# Reading a nanobody interface on the toxin RelE

The nanobody covered a stretch of beta sheet and neighboring loops on the addiction module toxin RelE, from an unclassified Planctomycetota bacterium. This surface mixed aromatic and aliphatic side chains with polar groups and a glycine-containing loop. All structures and binding effects described here were inferred by computation, not observed in experiments.

Target sequence: MRVIGRPLLESFWKKHPQARNPLVRWVDIVEGAAWGSFADIRRTFRSADLYPVGGMRYVVFNIGGSKFRLTATIQYARRDIQGTVVISQIETHPEYDKH

Starting nanobody: QVQLVESGGGLVQAGGSLRLSCAASGSTSTAFVMGWYRQAPGKQREVVATSDLANNSYYADSVKGRFTISRDNDKNTVDLQMNNLKPEDTADYYCRADYFGRSGKLYGYWGQGTQVTVSS

Numbering runs sequentially along each chain, not by an antibody scheme. Each trial made one mutation in the best design so far and was compared with that design.

## CDR2 and the sheet beneath it

Trial 1 made Leu53Ile, at a CDR2 residue that rested against the target's Gln89. Predicted affinity increased, and the mutation was kept. Isoleucine touched the same glutamine, so the contacts did not explain the gain. Branching closer to the backbone may have suited the loop's shape.

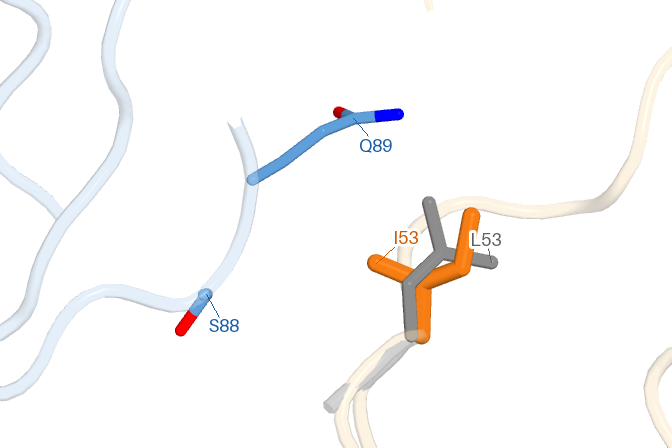
Leu53Ile beside target Ser88 and Gln89, with the old side chain gray, the new one orange and target residues blue. Throughout, dashed lines are the polar contacts of just the one model drawn; a bond that most other predictions lack is treated as absent in the text.

In trial 2, Tyr58Lys replaced a binder ring that lay against the target's Gly55 and Met56. The variant was predicted to bind worse and was dropped. Lysine reached both residues, but a flexible, charged chain probably covered this uncharged patch less well than a flat ring.

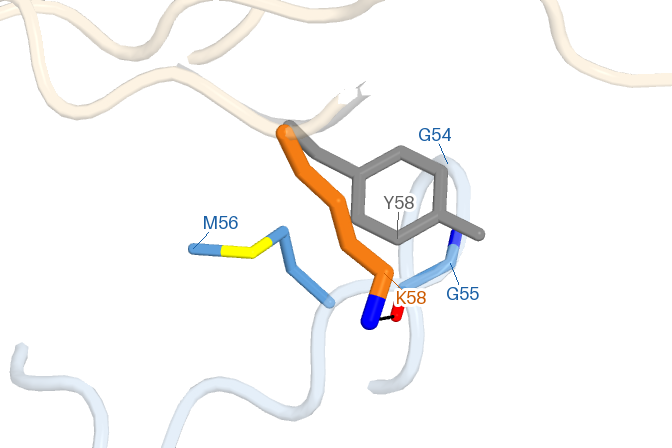
Tyr58Lys with target Gly54, Gly55 and Met56.

Trial 3, Asn56Leu, changed a CDR2 residue that hydrogen-bonded to the target's Ser88. Predicted affinity rose, and the mutation was carried forward. Leucine gave up that bond and settled against target Met56 and Thr73. Burying nonpolar surface there was probably worth more than the polar contact.

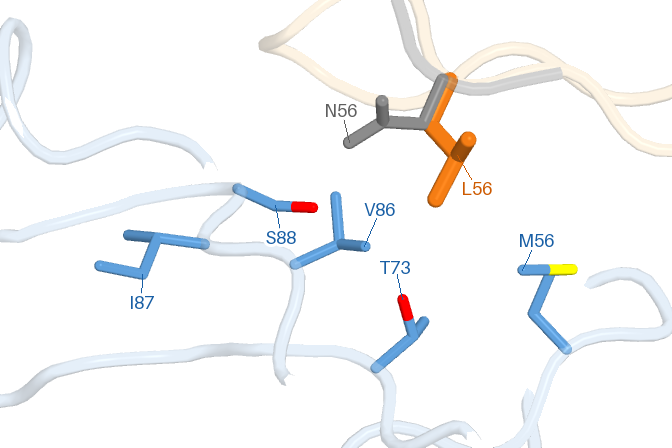
Asn56Leu among target Met56, Thr73, Val86, Ile87 and Ser88.

Trial 4 made Tyr58Arg, again replacing the binder's ring over target Gly55 and Met56. Predicted affinity decreased sharply, so tyrosine stayed. Arginine kept those neighbors and binder Val33 gained contact with target Val53, but binder Thr50 lost its hydrogen bond to the backbone of target Gly54. A long cation again seemed a poor fit, this time perhaps unsettling the grip on the glycine loop.

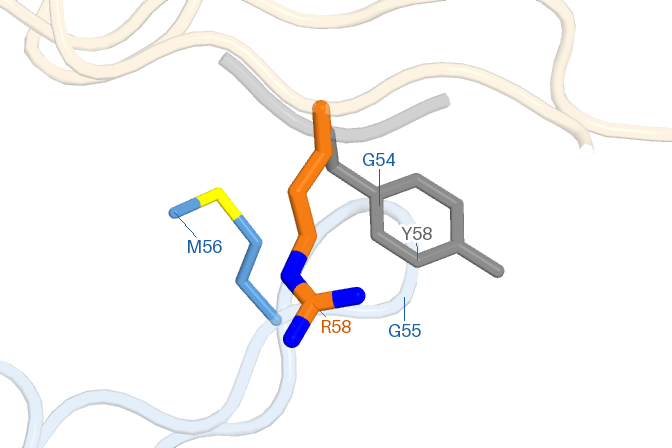
Tyr58Arg with target Gly54, Gly55 and Met56.

## The middle of the sheet and the glycine loop

Trial 5 tested Phe100Asn in CDR3, where the ring now touched the target's Val60, Thr71 and Tyr96. This design was predicted to bind worse and was set aside. Asparagine formed hydrogen bonds to target Gln89 and Glu91, and binder Val33 again reached target Val53. These gains apparently could not repay the loss of the ring's nonpolar packing.

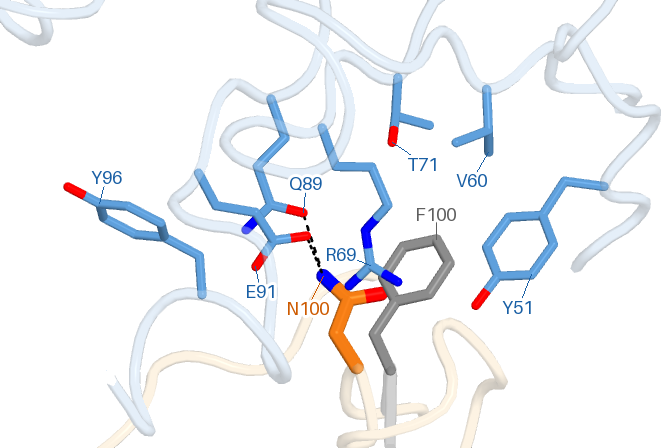
Phe100Asn among target Tyr51, Val60, Arg69, Thr71, Gln89, Glu91 and Tyr96.

Tyr58Phe, in trial 6, removed just the hydroxyl from the binder residue covering target Gly55 and Met56. Predicted affinity was essentially unchanged, and tyrosine was retained. Phenylalanine made the same contacts. Together with the lysine and arginine results, this suggested that the ring mattered and the hydroxyl added little.

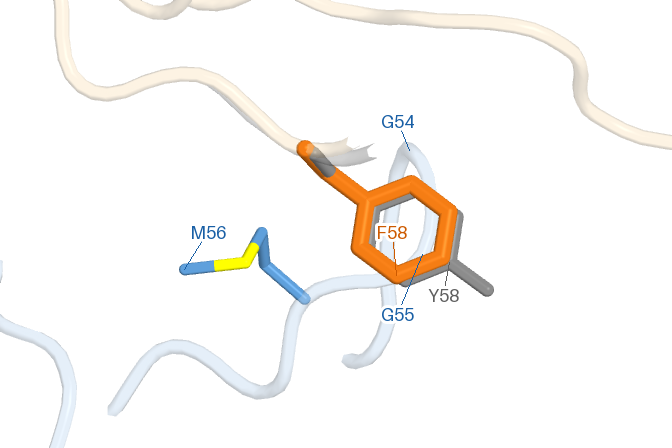
Tyr58Phe with target Gly54, Gly55 and Met56.

Trial 7 introduced Asp52Met. This CDR2 aspartate hydrogen-bonded to the target's Tyr58 and Ser88 and also leaned against that tyrosine. The variant was predicted to bind far worse and was discarded. It could not be placed reliably on the target, so its contacts were unknown. Methionine lacks a carboxylate, and the likely cost was leaving the target's hydroxyls without their partner.

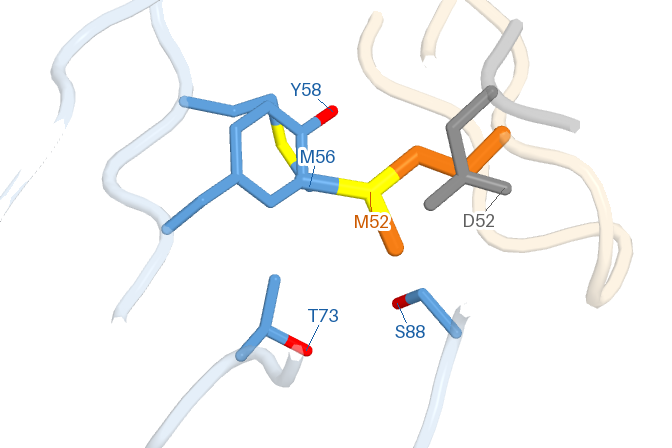
Asp52Met with target Met56, Tyr58, Thr73 and Ser88.

Trial 8, Asp52Leu, replaced the same partner of target Tyr58 and Ser88 with a similarly shaped, nonpolar side chain. Predicted affinity fell steeply, and aspartate stayed. Leucine touched target Tyr58 but could not form the hydrogen bonds. Binder Phe32 lost target Ser88, binder Val33 traded target Tyr58 for Val53, and binder Thr50 lost its bond to target Gly54. The spread of these changes suggested that the aspartate helped position its neighbors too.

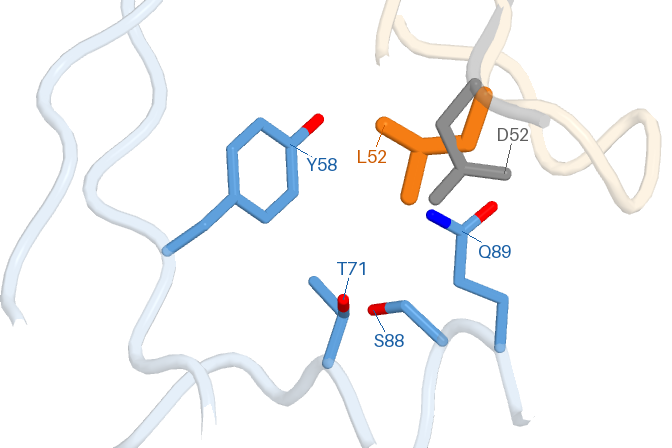
Asp52Leu with target Tyr58, Thr71, Ser88 and Gln89, the old binder superimposed on the new pose.

## CDR3 and the target's C-terminal side

In trial 9, Arg102Gln altered a binder residue lying against the target's Asp97. Predicted affinity held about level, and the mutation was not adopted. Glutamine only grazed the aspartate. Despite the opposite charges, the original pairing seemed to contribute little, perhaps because water competed for both side chains.

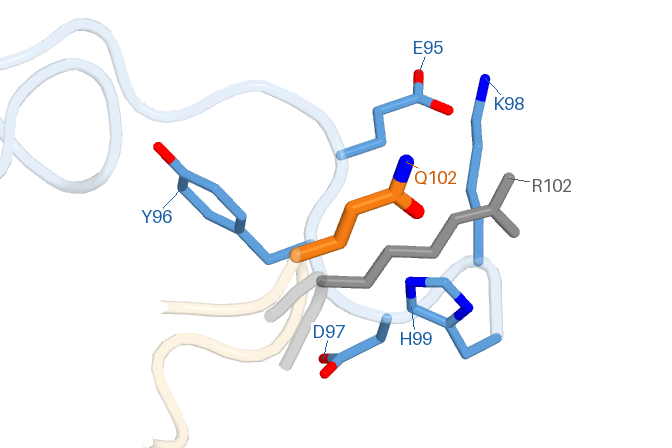
Arg102Gln near target Glu95, Tyr96, Asp97, Lys98 and His99.

Trial 10 made Tyr99Asn, at a binder position with no consistent contact with the target. The variant was predicted to bind about as well, so tyrosine remained. Asparagine found no lasting partner either, which fit a side chain outside the working interface.

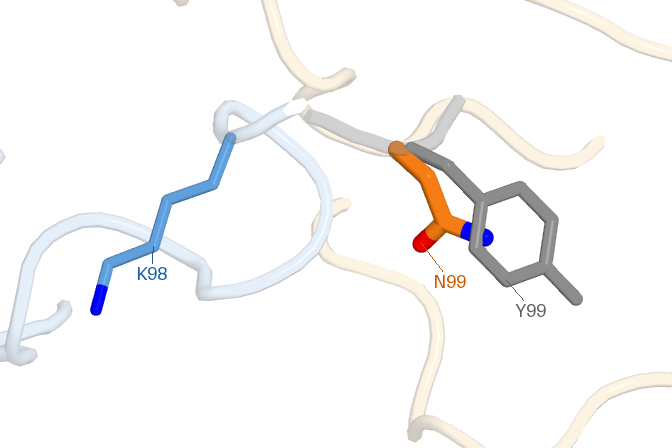
Tyr99Asn with target Lys98.

Trial 11, Phe100Trp, enlarged the binder ring that touched target Val60, Thr71 and Tyr96. The design was predicted to bind better and became the best design so far. Tryptophan kept target Val60, exchanged the other neighbors for Tyr51, and hydrogen-bonded to Gln89. Binder Val33 also gained target Val53, and the backbone of binder Gly104 bonded to target Arg69. Asparagine had reached the same glutamine without benefit, so the advantage probably came from combining a broad aromatic face with a hydrogen-bond donor.

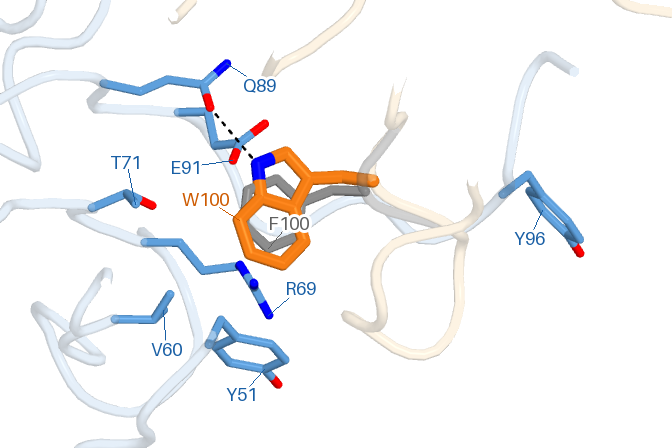
Phe100Trp among target Tyr51, Val60, Arg69, Thr71, Gln89, Glu91 and Tyr96.

Tyr109Leu followed in trial 12, changing a binder ring that met the target's terminal His99. There was no appreciable change in predicted affinity, and tyrosine was left in place. Leucine made no persistent target contact, implying that this touch at the chain's end was worth little.

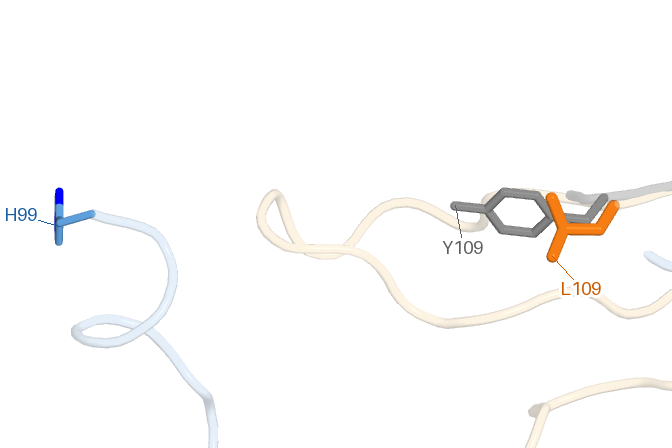
Tyr109Leu with target His99.

## CDR1 and CDR2 around target Tyr58

Trial 13 tried Val33Ile in CDR1, where valine sat against the target's Val53 and Tyr58. Predicted affinity stayed about the same, and valine was kept. Isoleucine held both contacts, while binder Trp100 additionally touched target Arg69. The site seemed to have room for an extra carbon without rewarding it.

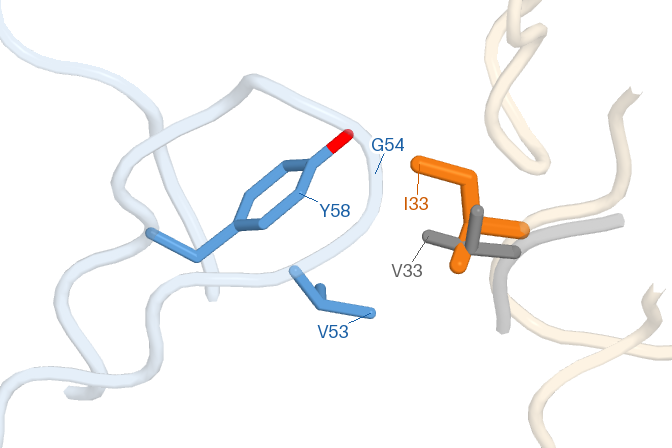
Val33Ile with target Val53, Gly54 and Tyr58.

In trial 14, Val33Arg put a charge at that same binder position beside target Val53 and Tyr58. The variant was predicted to bind much worse and was dropped. Arginine kept only target Val53. Binder Thr50 lost both its bond and its packing with target Gly54, and binder Asp98 lost target Val53. New contacts from binder Val47 to target Gly54 and binder Trp100 to target Arg69 did not compensate. A long, charged chain probably crowded a spot suited to compact hydrocarbons.

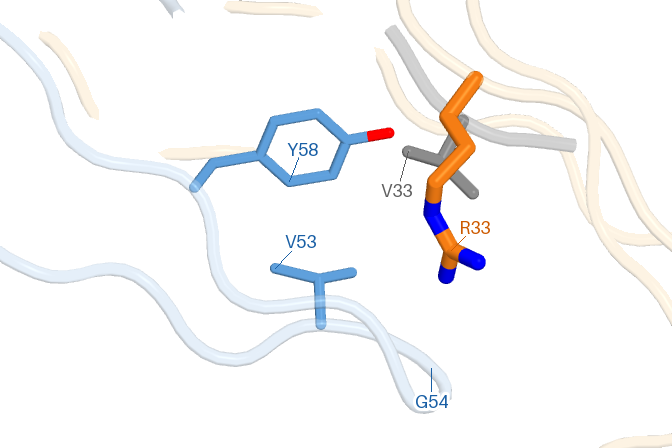
Val33Arg with target Val53, Gly54 and Tyr58.

Trial 15 made Ser29Arg, at a CDR1 residue that had no regular partner on the target. Predicted affinity was little changed, so serine remained. Arginine only brushed target Glu95, Tyr96 and Asp97. As at binder position 102, a positive charge near this acidic loop appeared to offer little.

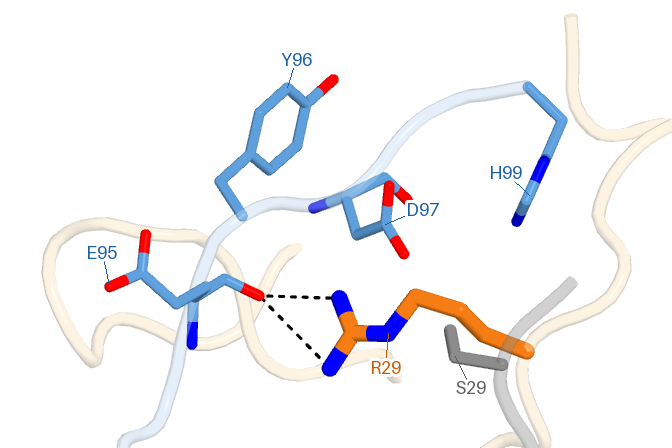
Ser29Arg near target Glu95, Tyr96, Asp97 and His99.

Trial 16, Asp52Trp, replaced the binder's hydrogen-bond partner for target Tyr58 and Ser88 with a large ring. Predicted affinity decreased greatly, and the mutation was discarded. No dependable binding arrangement emerged, leaving no contacts to interpret. Loss of the carboxylate was again the likely cause, possibly compounded by bulk.

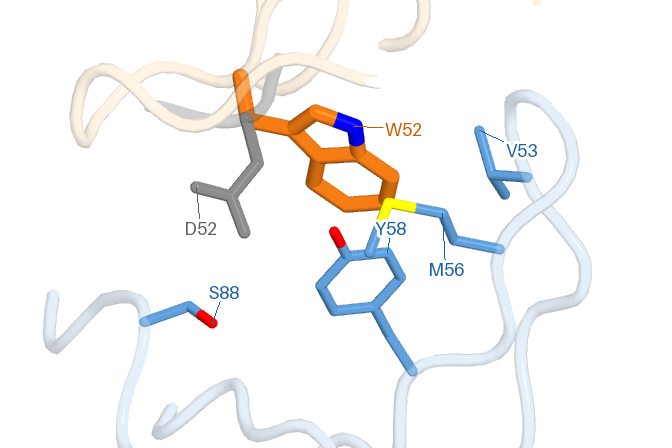
Asp52Trp with target Val53, Met56, Tyr58 and Ser88.

Trial 17 tested Asp52Val, a compact replacement for the aspartate bonded to target Tyr58 and Ser88. It too was predicted to bind far worse and was not kept. Valine touched target Tyr58 without hydrogen bonding. Binder Val47 gained target Gly54, but binder Phe32 lost target Ser88 and binder Trp100 lost its bond to target Gln89. Since small and large replacements fared alike, missing polar chemistry was a better explanation than size alone.

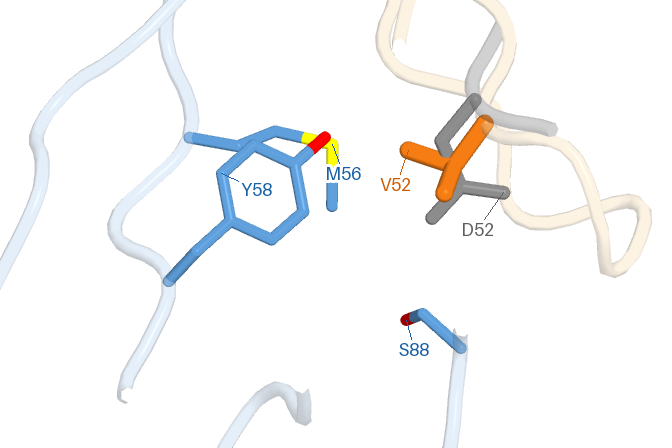
Asp52Val with target Met56, Tyr58 and Ser88.

## What the predictions favored on this surface

The best design overall came from trial 11 and carried Leu53Ile, Asn56Leu and Phe100Trp. It was predicted to bind far better than the starting nanobody, with a confidently modelled interface.

Final nanobody: QVQLVESGGGLVQAGGSLRLSCAASGSTSTAFVMGWYRQAPGKQREVVATSDIANLSYYADSVKGRFTISRDNDKNTVDLQMNNLKPEDTADYYCRADYWGRSGKLYGYWGQGTQVTVSS

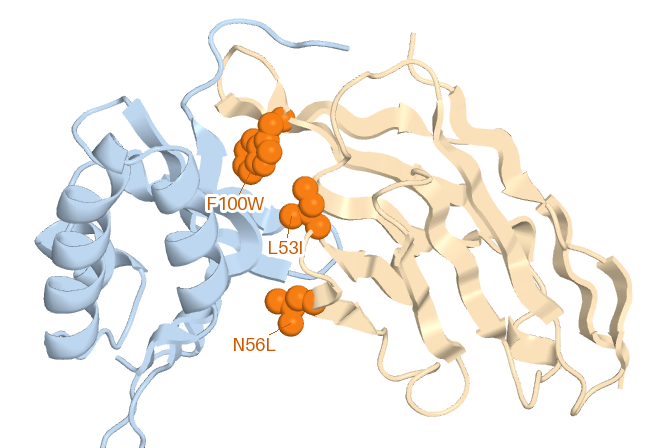
The final complex, with the target pale blue, the binder pale orange and side chains that differ from the start as orange spheres.

The predictions favored a polar anchor surrounded by nonpolar packing. The anchor was binder Asp52, bonded to target Tyr58 and Ser88, though no other polar residue was tried there. Around it, the binder did best with isoleucine at 53 against target Gln89, leucine at 56 against target Met56 and Thr73, an aromatic ring at 58 over target Gly55 and Met56, and valine or isoleucine at 33 against target Val53 and Tyr58. In CDR3, tryptophan at 100 suited target Tyr51, Val60 and Gln89.

Binder Phe32, Thr50, Gly104 and Leu106 also lay in the interface but were never varied, while the mutations at binder positions 29, 99, 102 and 109 made little difference. The predictions argued against hydrophobic replacements for binder Asp52, long positive side chains at 33 or 58, and giving up the ring at 100 for a small polar residue.